Our target was a dual specificity protein phosphatase from Prosthecobacter sp.

Target sequence: MTFITDTIAIGNCHDAEDLAVQEQAGIRSILCLNGLLSRFTAADCGVEALTSYHFRDGSGNDPRLFERAVSLVGKYSQQHPKLLVHCHAGKSRSVMVVASHLVRQHGWDLPQALEFIRARRPEIMAPQLLLAVWDVNNEGKIA

Starting nanobody sequence: QVQLQESGGGLVQAGGSLRLSCAASGNTSDIYVMGWYRQAPGKEREFVAAILRNGRTGYADSVKGRFTISRDNAKNTVYLQMNSLKPEDTAVYYCASDNNQYWGQGTQVTVSS

Folding the sequences together gives this model.
């Protein structure tokens, strides 16, 4: 589990189930992107807020669903800090959603947001490969 | 590859109890969630209960307070304790894992009035 900002962490499925690590890190909200937590409430997971979506790894996601996920990064990191954004490996889906949030928050382009994340979490999928396999533009949106 | 095998289904009178088991075998190290679904004749398959590897549980509203899901990680087995059974609980019960990627063959539960 890696903090990208003071309030936003990226993690994998192990981080999503590790309550001791989450408590120690101060996780109060979870955005799940691989559907793992779709049958559980925030209370079941011991957090204040929880949303679970099931994204494809790469292109072909519903643009409205992607937009909602990006908006939730801003909402949960502000209202329920600290936020864990996770997928299966924490290398692609969570990276693209958090990167898209950073694009909007800082006015960066997408490659700049991806390099910011890579500097903190070097195990992510290479930014050049993420840009090639995802259909997300420089405004952090699926057209 | 993961294989799921249900057992414990049968015929029971309304108000009775039944315990289902689901044994997982194969490459189980990446299984984080296991759960139960059910399908009555002529209806869509519906969620019943789920359990995370860390022991946290979630339930459909129709079974809360009557059904209890549990797991034994050493045996790779998940259980569904079904109490206060109603005729409406009559269905084939399926074990599933990891966003419904793996399914068991199902076990019949019949609740007579």
């Amino acid at each position: 589990m890696t903090f990208i900002t003071d309030t936003i962490a990226i993690g994998n499925c192990h981080d999503a189930e590790d309550l001791a690590v989450q408590e120690q890190a101060g996780i109060r909200s979870i955005l799940c992107l691989n559907g793992l937590l779709s049958r559980f409430t925030a209370a079941d997971c011991g957090v204040e807020a929880l949303t679970s979506y099931h994204f494809r790894d790469g292109s072909g996601n519903d643009p409205r669903l992607f937009e909602r996920a990006v908006s939730l990064v801003g909402k949960y990191s502000q209202q329920h800090p600290k936020l864990l954004v996770h997928c299966h490996a924490g290398k692609s889906r969570s990276v693209m959603v958090v990167a898209s949030h950073l694009v909007r928050q800082h006015g960066w382009d997408l490659p700049q947001a991806l390099e910011f994340i890579r500097a903190r979490r070097p195990e992510i999928m290479a930014p050049q490969l993420l840009l090639a396999v995802w259909d997300v533009n420089n405004e952090g949106k699926i057209a | 590859q993961v294989q799921l095998q249900e057992s414990g289904g049968g015929l029971v009178q309304a108000g009775g109890s039944l315990r289902l088991s689901c044994a997982a075998s194969g490459n189980t190290s990446d299984i984080y969630v296991m759960g139960w679904y059910r399908q009555a004749p002529g209806k869509e398959r519906e969620f019943v209960a789920a359990i995370l590897r860390n022991g946290r549980t979630g339930y459909a509203d129709s079974v809360k307070g009557r059904f209890t899901i549990s797991r034994d990680n050493a045996k790779n087995t998940v259980y569904l304790q079904m109490n206060s059974l109603k005729p409406e609980d009559t269905a084939v019960y399926y074990c599933a894992s990891d966003n419904n990627q793996y399914w068991g063959q199902g076990t019949q539960v019949t609740v007579s009035s």

All the structures and binding outcomes here were predicted by a model, not measured.

## Mutant 1: R53Y

We begin in the nanobody's CDR2, numbering sequentially along each chain. R53Y was predicted to be damaging relative to the parent, meaning the best design so far. The arginine had rested against target E17 and formed a salt bridge with it. Tyrosine left the model unable to place the nanobody reliably, perhaps because a rigid, neutral ring was a poor partner for that acidic residue.

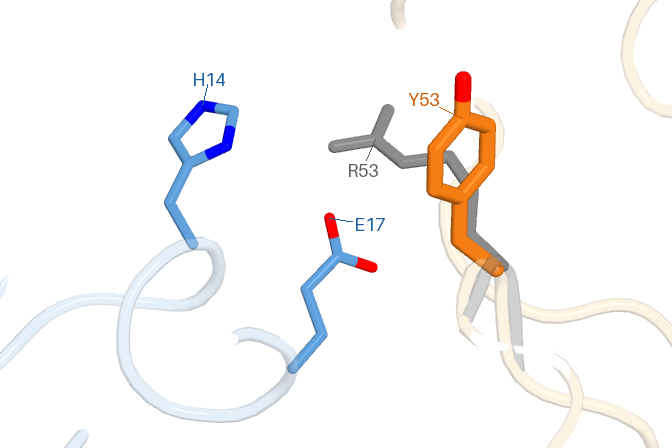
R53Y laid onto the parent's pose, with the old side chain in gray, the new one in orange, and target H14 and E17 in blue. In every panel, a dashed line is a polar contact in that particular model; the discussion ignores those that don't recur across predictions.

## Mutant 2: N99S

Over in CDR3, the prediction for N99S was damaging. The parent's asparagine had hydrogen-bonded to the backbone of target N34 and leaned on target G35 and H54. With serine, no dependable binding mode emerged. Serine can form hydrogen bonds too, but it may have been too short to reach this patch.

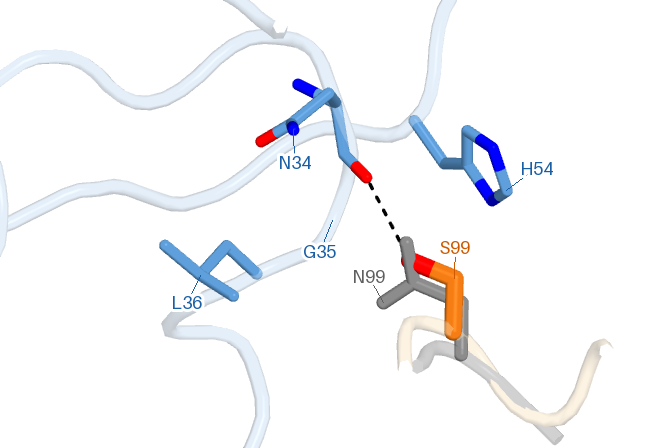
N99S beside target N34, G35, L36 and H54.

## Mutant 3: R53A

Trimming the CDR2 arginine with R53A was predicted to be damaging. Alanine offered neither the positive charge nor the long chain that had met target E17, and the complex became uncertain. Since a small residue also fared badly, crowding alone seemed an unlikely explanation for this position's sensitivity.

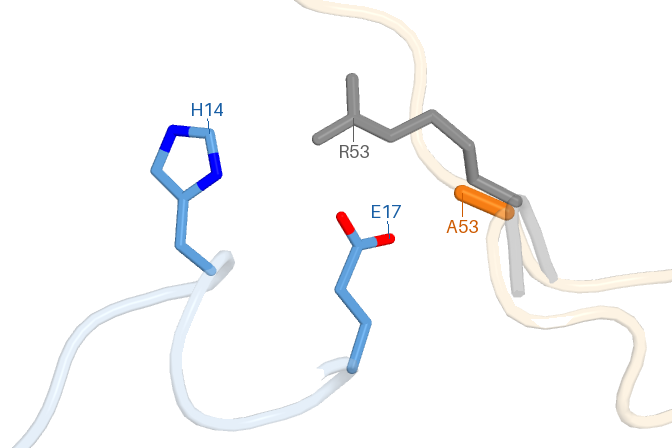
R53A superimposed on the parent's pose, near target H14 and E17.

## Mutant 4: Y32T

Now to CDR1, where Y32T came out as damaging in the prediction. Tyrosine had spanned C13 and E17 in a helical part of the target and L36 in a target loop. The threonine mutant had no well-defined position, plausibly because a short, branched side chain could not cover the same ground as a broad ring.

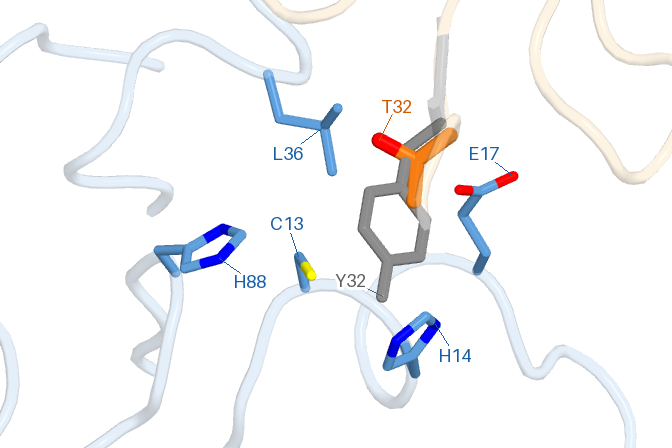
Y32T among target C13, H14, E17, L36 and H88.

## Mutant 5: V33I

Next door, V33I added just one carbon and was predicted to be damaging. Valine had nestled against the hydrophobic target residues L36 and F40. Isoleucine kept that greasy character, yet the model could not settle on a complex. We might infer that there was little spare room here.

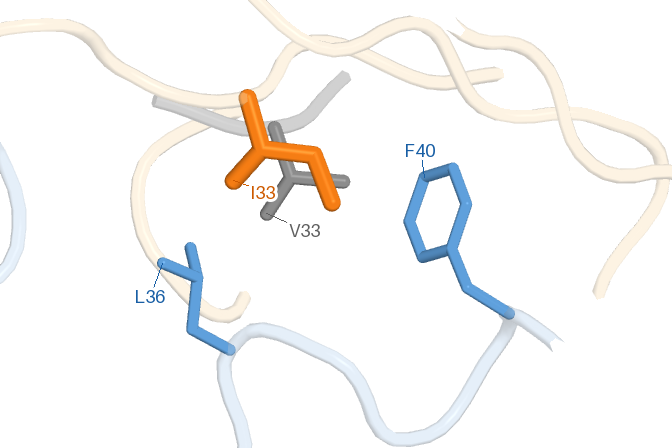
V33I facing target L36 and F40.

## Mutant 6: Y32H

What about a different ring in CDR1? Y32H was predicted to be damaging. Tyrosine's contacts with target C13, E17 and L36 gave way to an uncertain arrangement. Histidine is aromatic but smaller and more polar, so having a ring was apparently not enough.

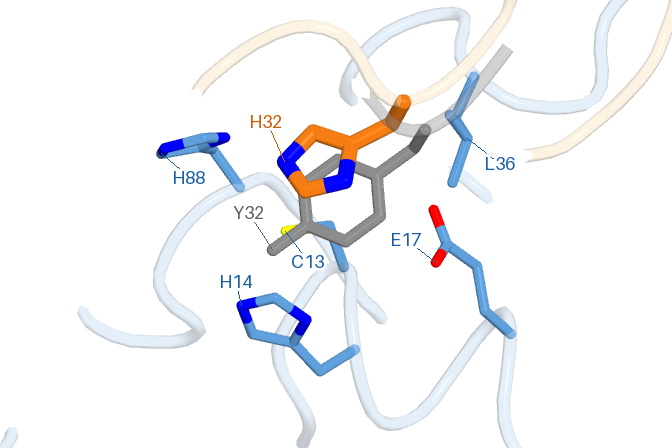
Y32H with target C13, H14, E17, L36 and H88.

## Mutant 7: Y32N

At the same position, the model judged Y32N damaging. It found no trustworthy fit to replace the one in which tyrosine met target C13, E17 and L36. Asparagine's amide could offer hydrogen bonds, but probably too little nonpolar surface for the cysteine and leucine.

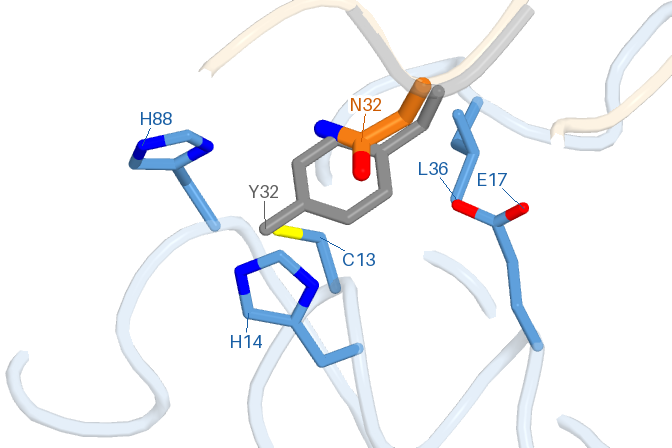
Y32N near target C13, H14, E17, L36 and H88.

## Mutant 8: R53E

Reversing a CDR2 charge with R53E was predicted to be damaging. Where arginine had paired with target E17, there was now another acid, and the nanobody's placement was unresolved. Repulsion may have contributed, although the neutral replacements had suffered too. What they all shared was the loss of a long, positive side chain.

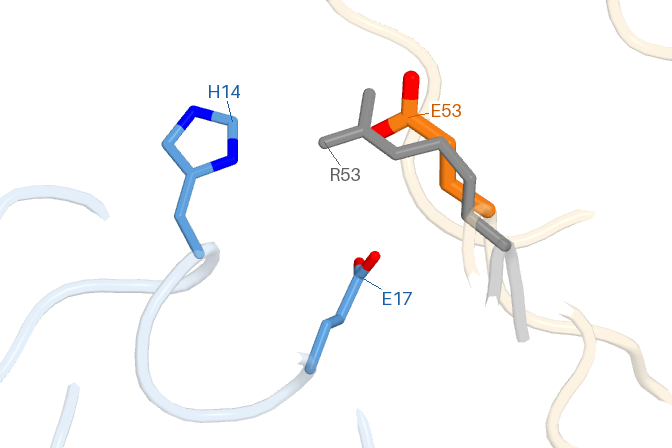
R53E alongside target H14 and E17.

## Mutant 9: Y32E

An acid in CDR1, Y32E, was a damaging replacement according to the model. No reliable interface remained, and glutamate would have brought negative charge to where tyrosine had touched target E17, C13 and L36. Taken together, the mutants at this position suggested a need for a large, partly hydrophobic ring.

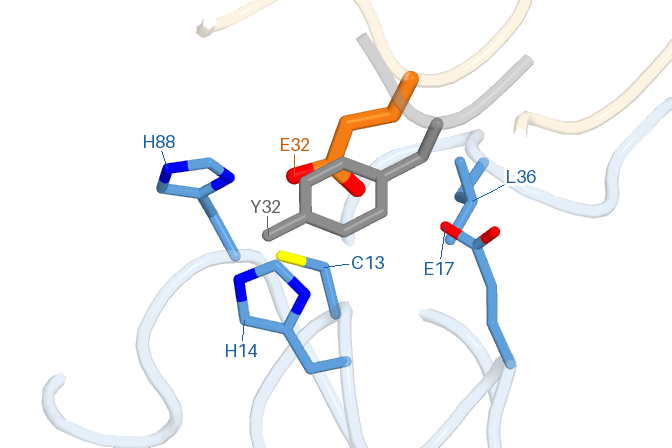
Y32E shown with target C13, H14, E17, L36 and H88.

## Mutant 10: N99F

Back in CDR3, N99F was predicted to be tolerated, doing about as well as the parent. Phenylalanine gave up the hydrogen bond to the backbone of target N34 but lay against target N34, G35, L36 and H54. Binder L52 also picked up contact with target L36. Broader packing may have offset the lost bond, something serine was too small to provide. With no clear gain, the replacement was not carried forward.

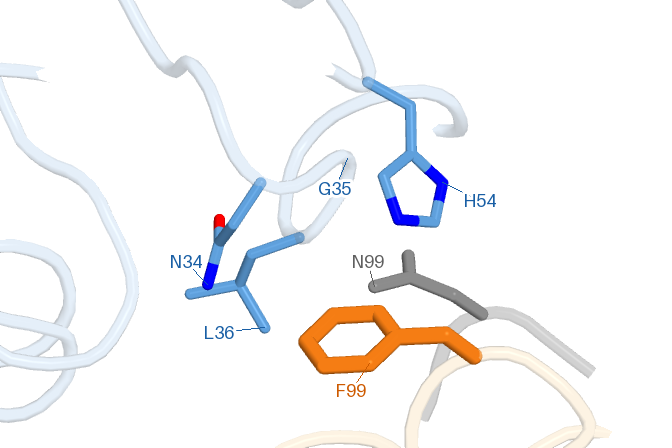
N99F next to target N34, G35, L36 and H54.

## Mutant 11: T28P

Putting proline into CDR1 with T28P was predicted to be damaging. The threonine had made no consistent contact with the target, yet the mutant could not be positioned with any certainty. Contacts did not explain this one. Proline restricts the backbone, so it might have reshaped the loop carrying binder Y32 and V33.

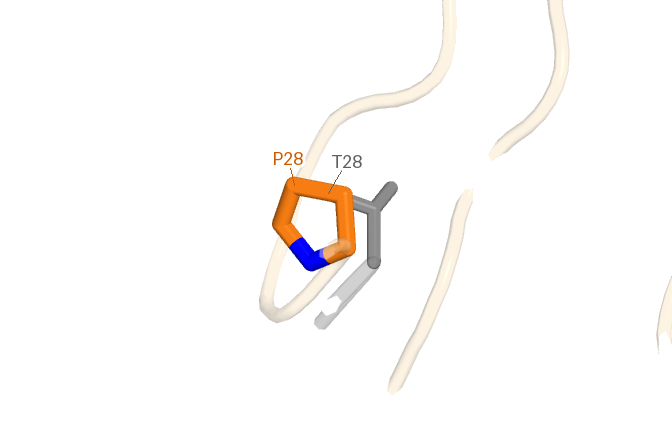
T28P, with no target residue near enough to be drawn.

## Mutant 12: N54D

With the starting nanobody still the parent, N54D in CDR2 was predicted to be strongly advantageous. Asparagine had hydrogen-bonded to the backbone of target E17. Aspartate instead rested against that residue and bonded to the backbone of target L19. The two side chains have nearly the same shape, but a carboxylate is a strong acceptor for backbone NH groups, which may have suited this stretch.

Notice that the neighbours adjusted too. Binder L52 gained contact with target E17, binder R56 moved its hydrogen bond from the backbone of target D44 to that of C45, and binder Y32 lost touch with target L36. Binder R53 even traded its salt bridge with target E17 for a hydrogen bond through its own backbone, so that charge pair was dispensable in this setting. This mutant became the parent.

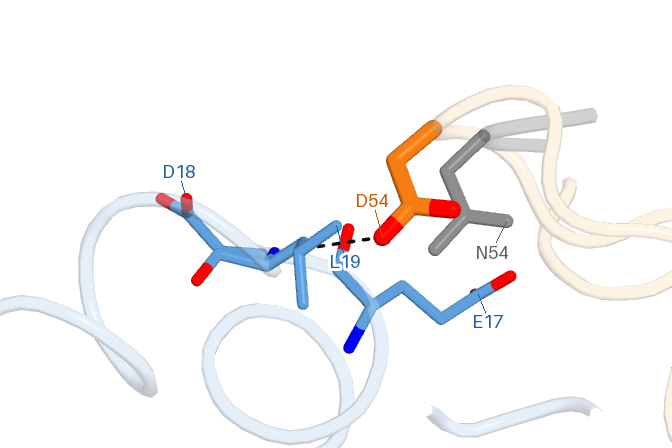
N54D beside target E17, D18 and L19.

## Mutant 13: D54E

Lengthening the new acid with D54E was predicted to be severely damaging. Aspartate had sat against target E17 while bonding to the backbone of target L19, whereas glutamate yielded no convincing complex. The charge was unchanged, which pointed to geometry: the extra carbon probably carried the carboxylate past its partner. Aspartate stayed.

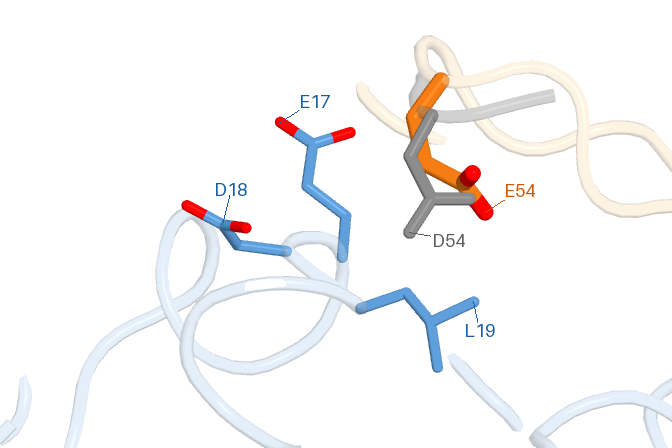
D54E with target E17, D18 and L19.

## Mutant 14: L52F

Nearby in CDR2, the model rated L52F highly damaging. The parent's leucine had touched both E17 and F40 of the target, and with phenylalanine the docking became unreliable. Both side chains are hydrophobic, so the likelier problem was fitting a larger, stiffer ring between those residues.

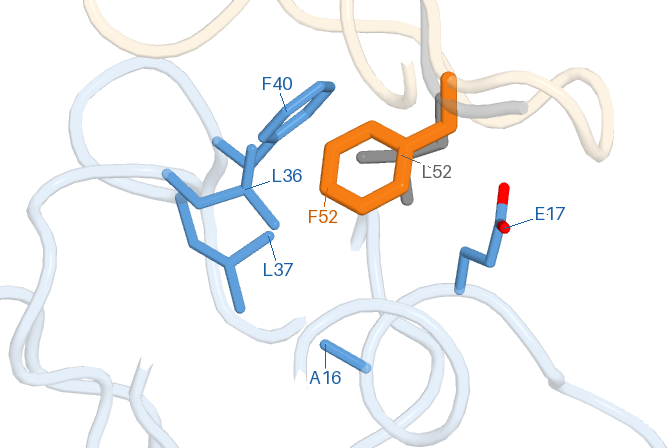
L52F among target A16, E17, L36, L37 and F40.

## Mutant 15: V33G

Removing a CDR1 side chain with V33G was predicted to be very damaging. Glycine had nothing to offer target L36 and F40 in place of valine, and the binding mode was left in doubt. It may have opened a gap or loosened the backbone. Recalling isoleucine in the earlier parent, we could read this site as favoring something close to valine's size.

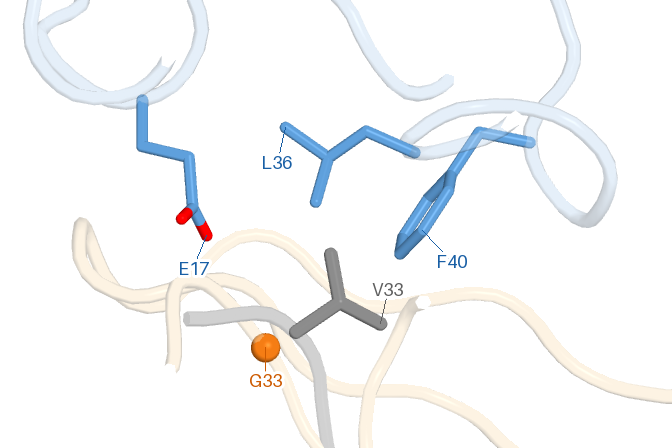
V33G laid onto the parent's pose, near target E17, L36 and F40.

## Mutant 16: G58A

Adding a methyl group in CDR2, G58A, was predicted to be strongly advantageous. Glycine had only grazed target F40 and D44, while alanine settled against F40. Elsewhere, binder D54 gained a hydrogen bond to the backbone of target D18. The methyl probably filled a small space beside the aromatic ring, and it may also have steadied CDR2 by reducing backbone freedom. This replacement was kept.

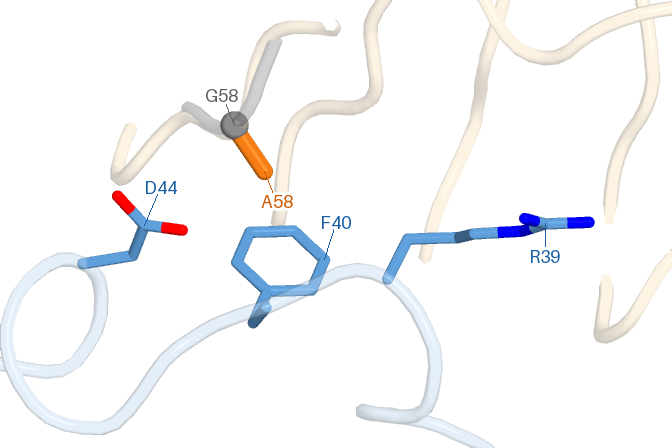
G58A alongside target R39, F40 and D44.

## The resulting design

The best design overall was N54D+G58A, a combination predicted to be strongly advantageous over the start, with a confidently modelled interface.

Final sequence: QVQLQESGGGLVQAGGSLRLSCAASGNTSDIYVMGWYRQAPGKEREFVAAILRDGRTAYADSVKGRFTISRDNAKNTVYLQMNSLKPEDTAVYYCASDNNQYWGQGTQVTVSS

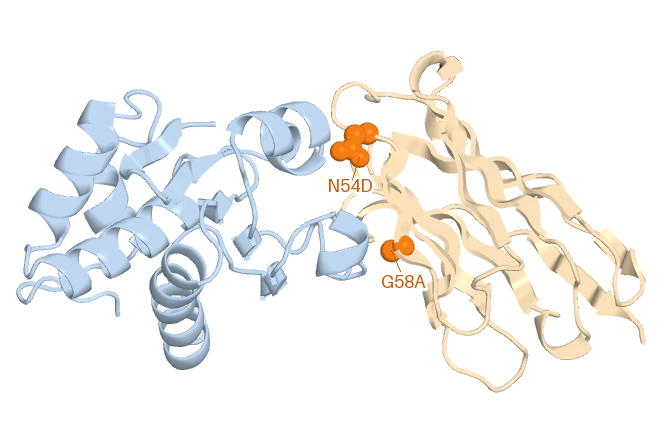
The whole final complex, with the target in pale blue, the nanobody in pale orange, and the side chains from N54D+G58A as orange spheres.

So what did this target want from a binder? Around target C13 to L19, the predictions favored close packing combined with hydrogen bonds, many of them to the target's backbone. Binder position 54 did best with a short acid, aspartate, bonding to the backbone of target D18 and L19. Position 32 favored tyrosine, which in the final model lay against target C13, H14 and E17 and hydrogen-bonded to H14. Position 53 favored arginine beside target E17, although alternatives were tried only before N54D.

Around target L36, L37 and F40, the predictions favored nonpolar side chains of closely matched size: valine at binder position 33, leucine at 52 and alanine at 58. Binder position 99, near target N34 and G35, accepted either asparagine or phenylalanine.

Other contacts were never tested by replacement. Binder R56 bonded to the backbone of target A16 and C45, binder A50 touched target F40, and the nanobody's framework residues Y37 and F47 met target R39.

As for what to avoid in the binder, the predictions argued against smaller polar residues at 32, tyrosine, alanine or glutamate at 53, serine at 99 and proline at 28. They also disfavored growing or removing the side chain at 33, an aromatic ring at 52 and a longer acid at 54. Against this surface, they favored matching size as closely as chemistry.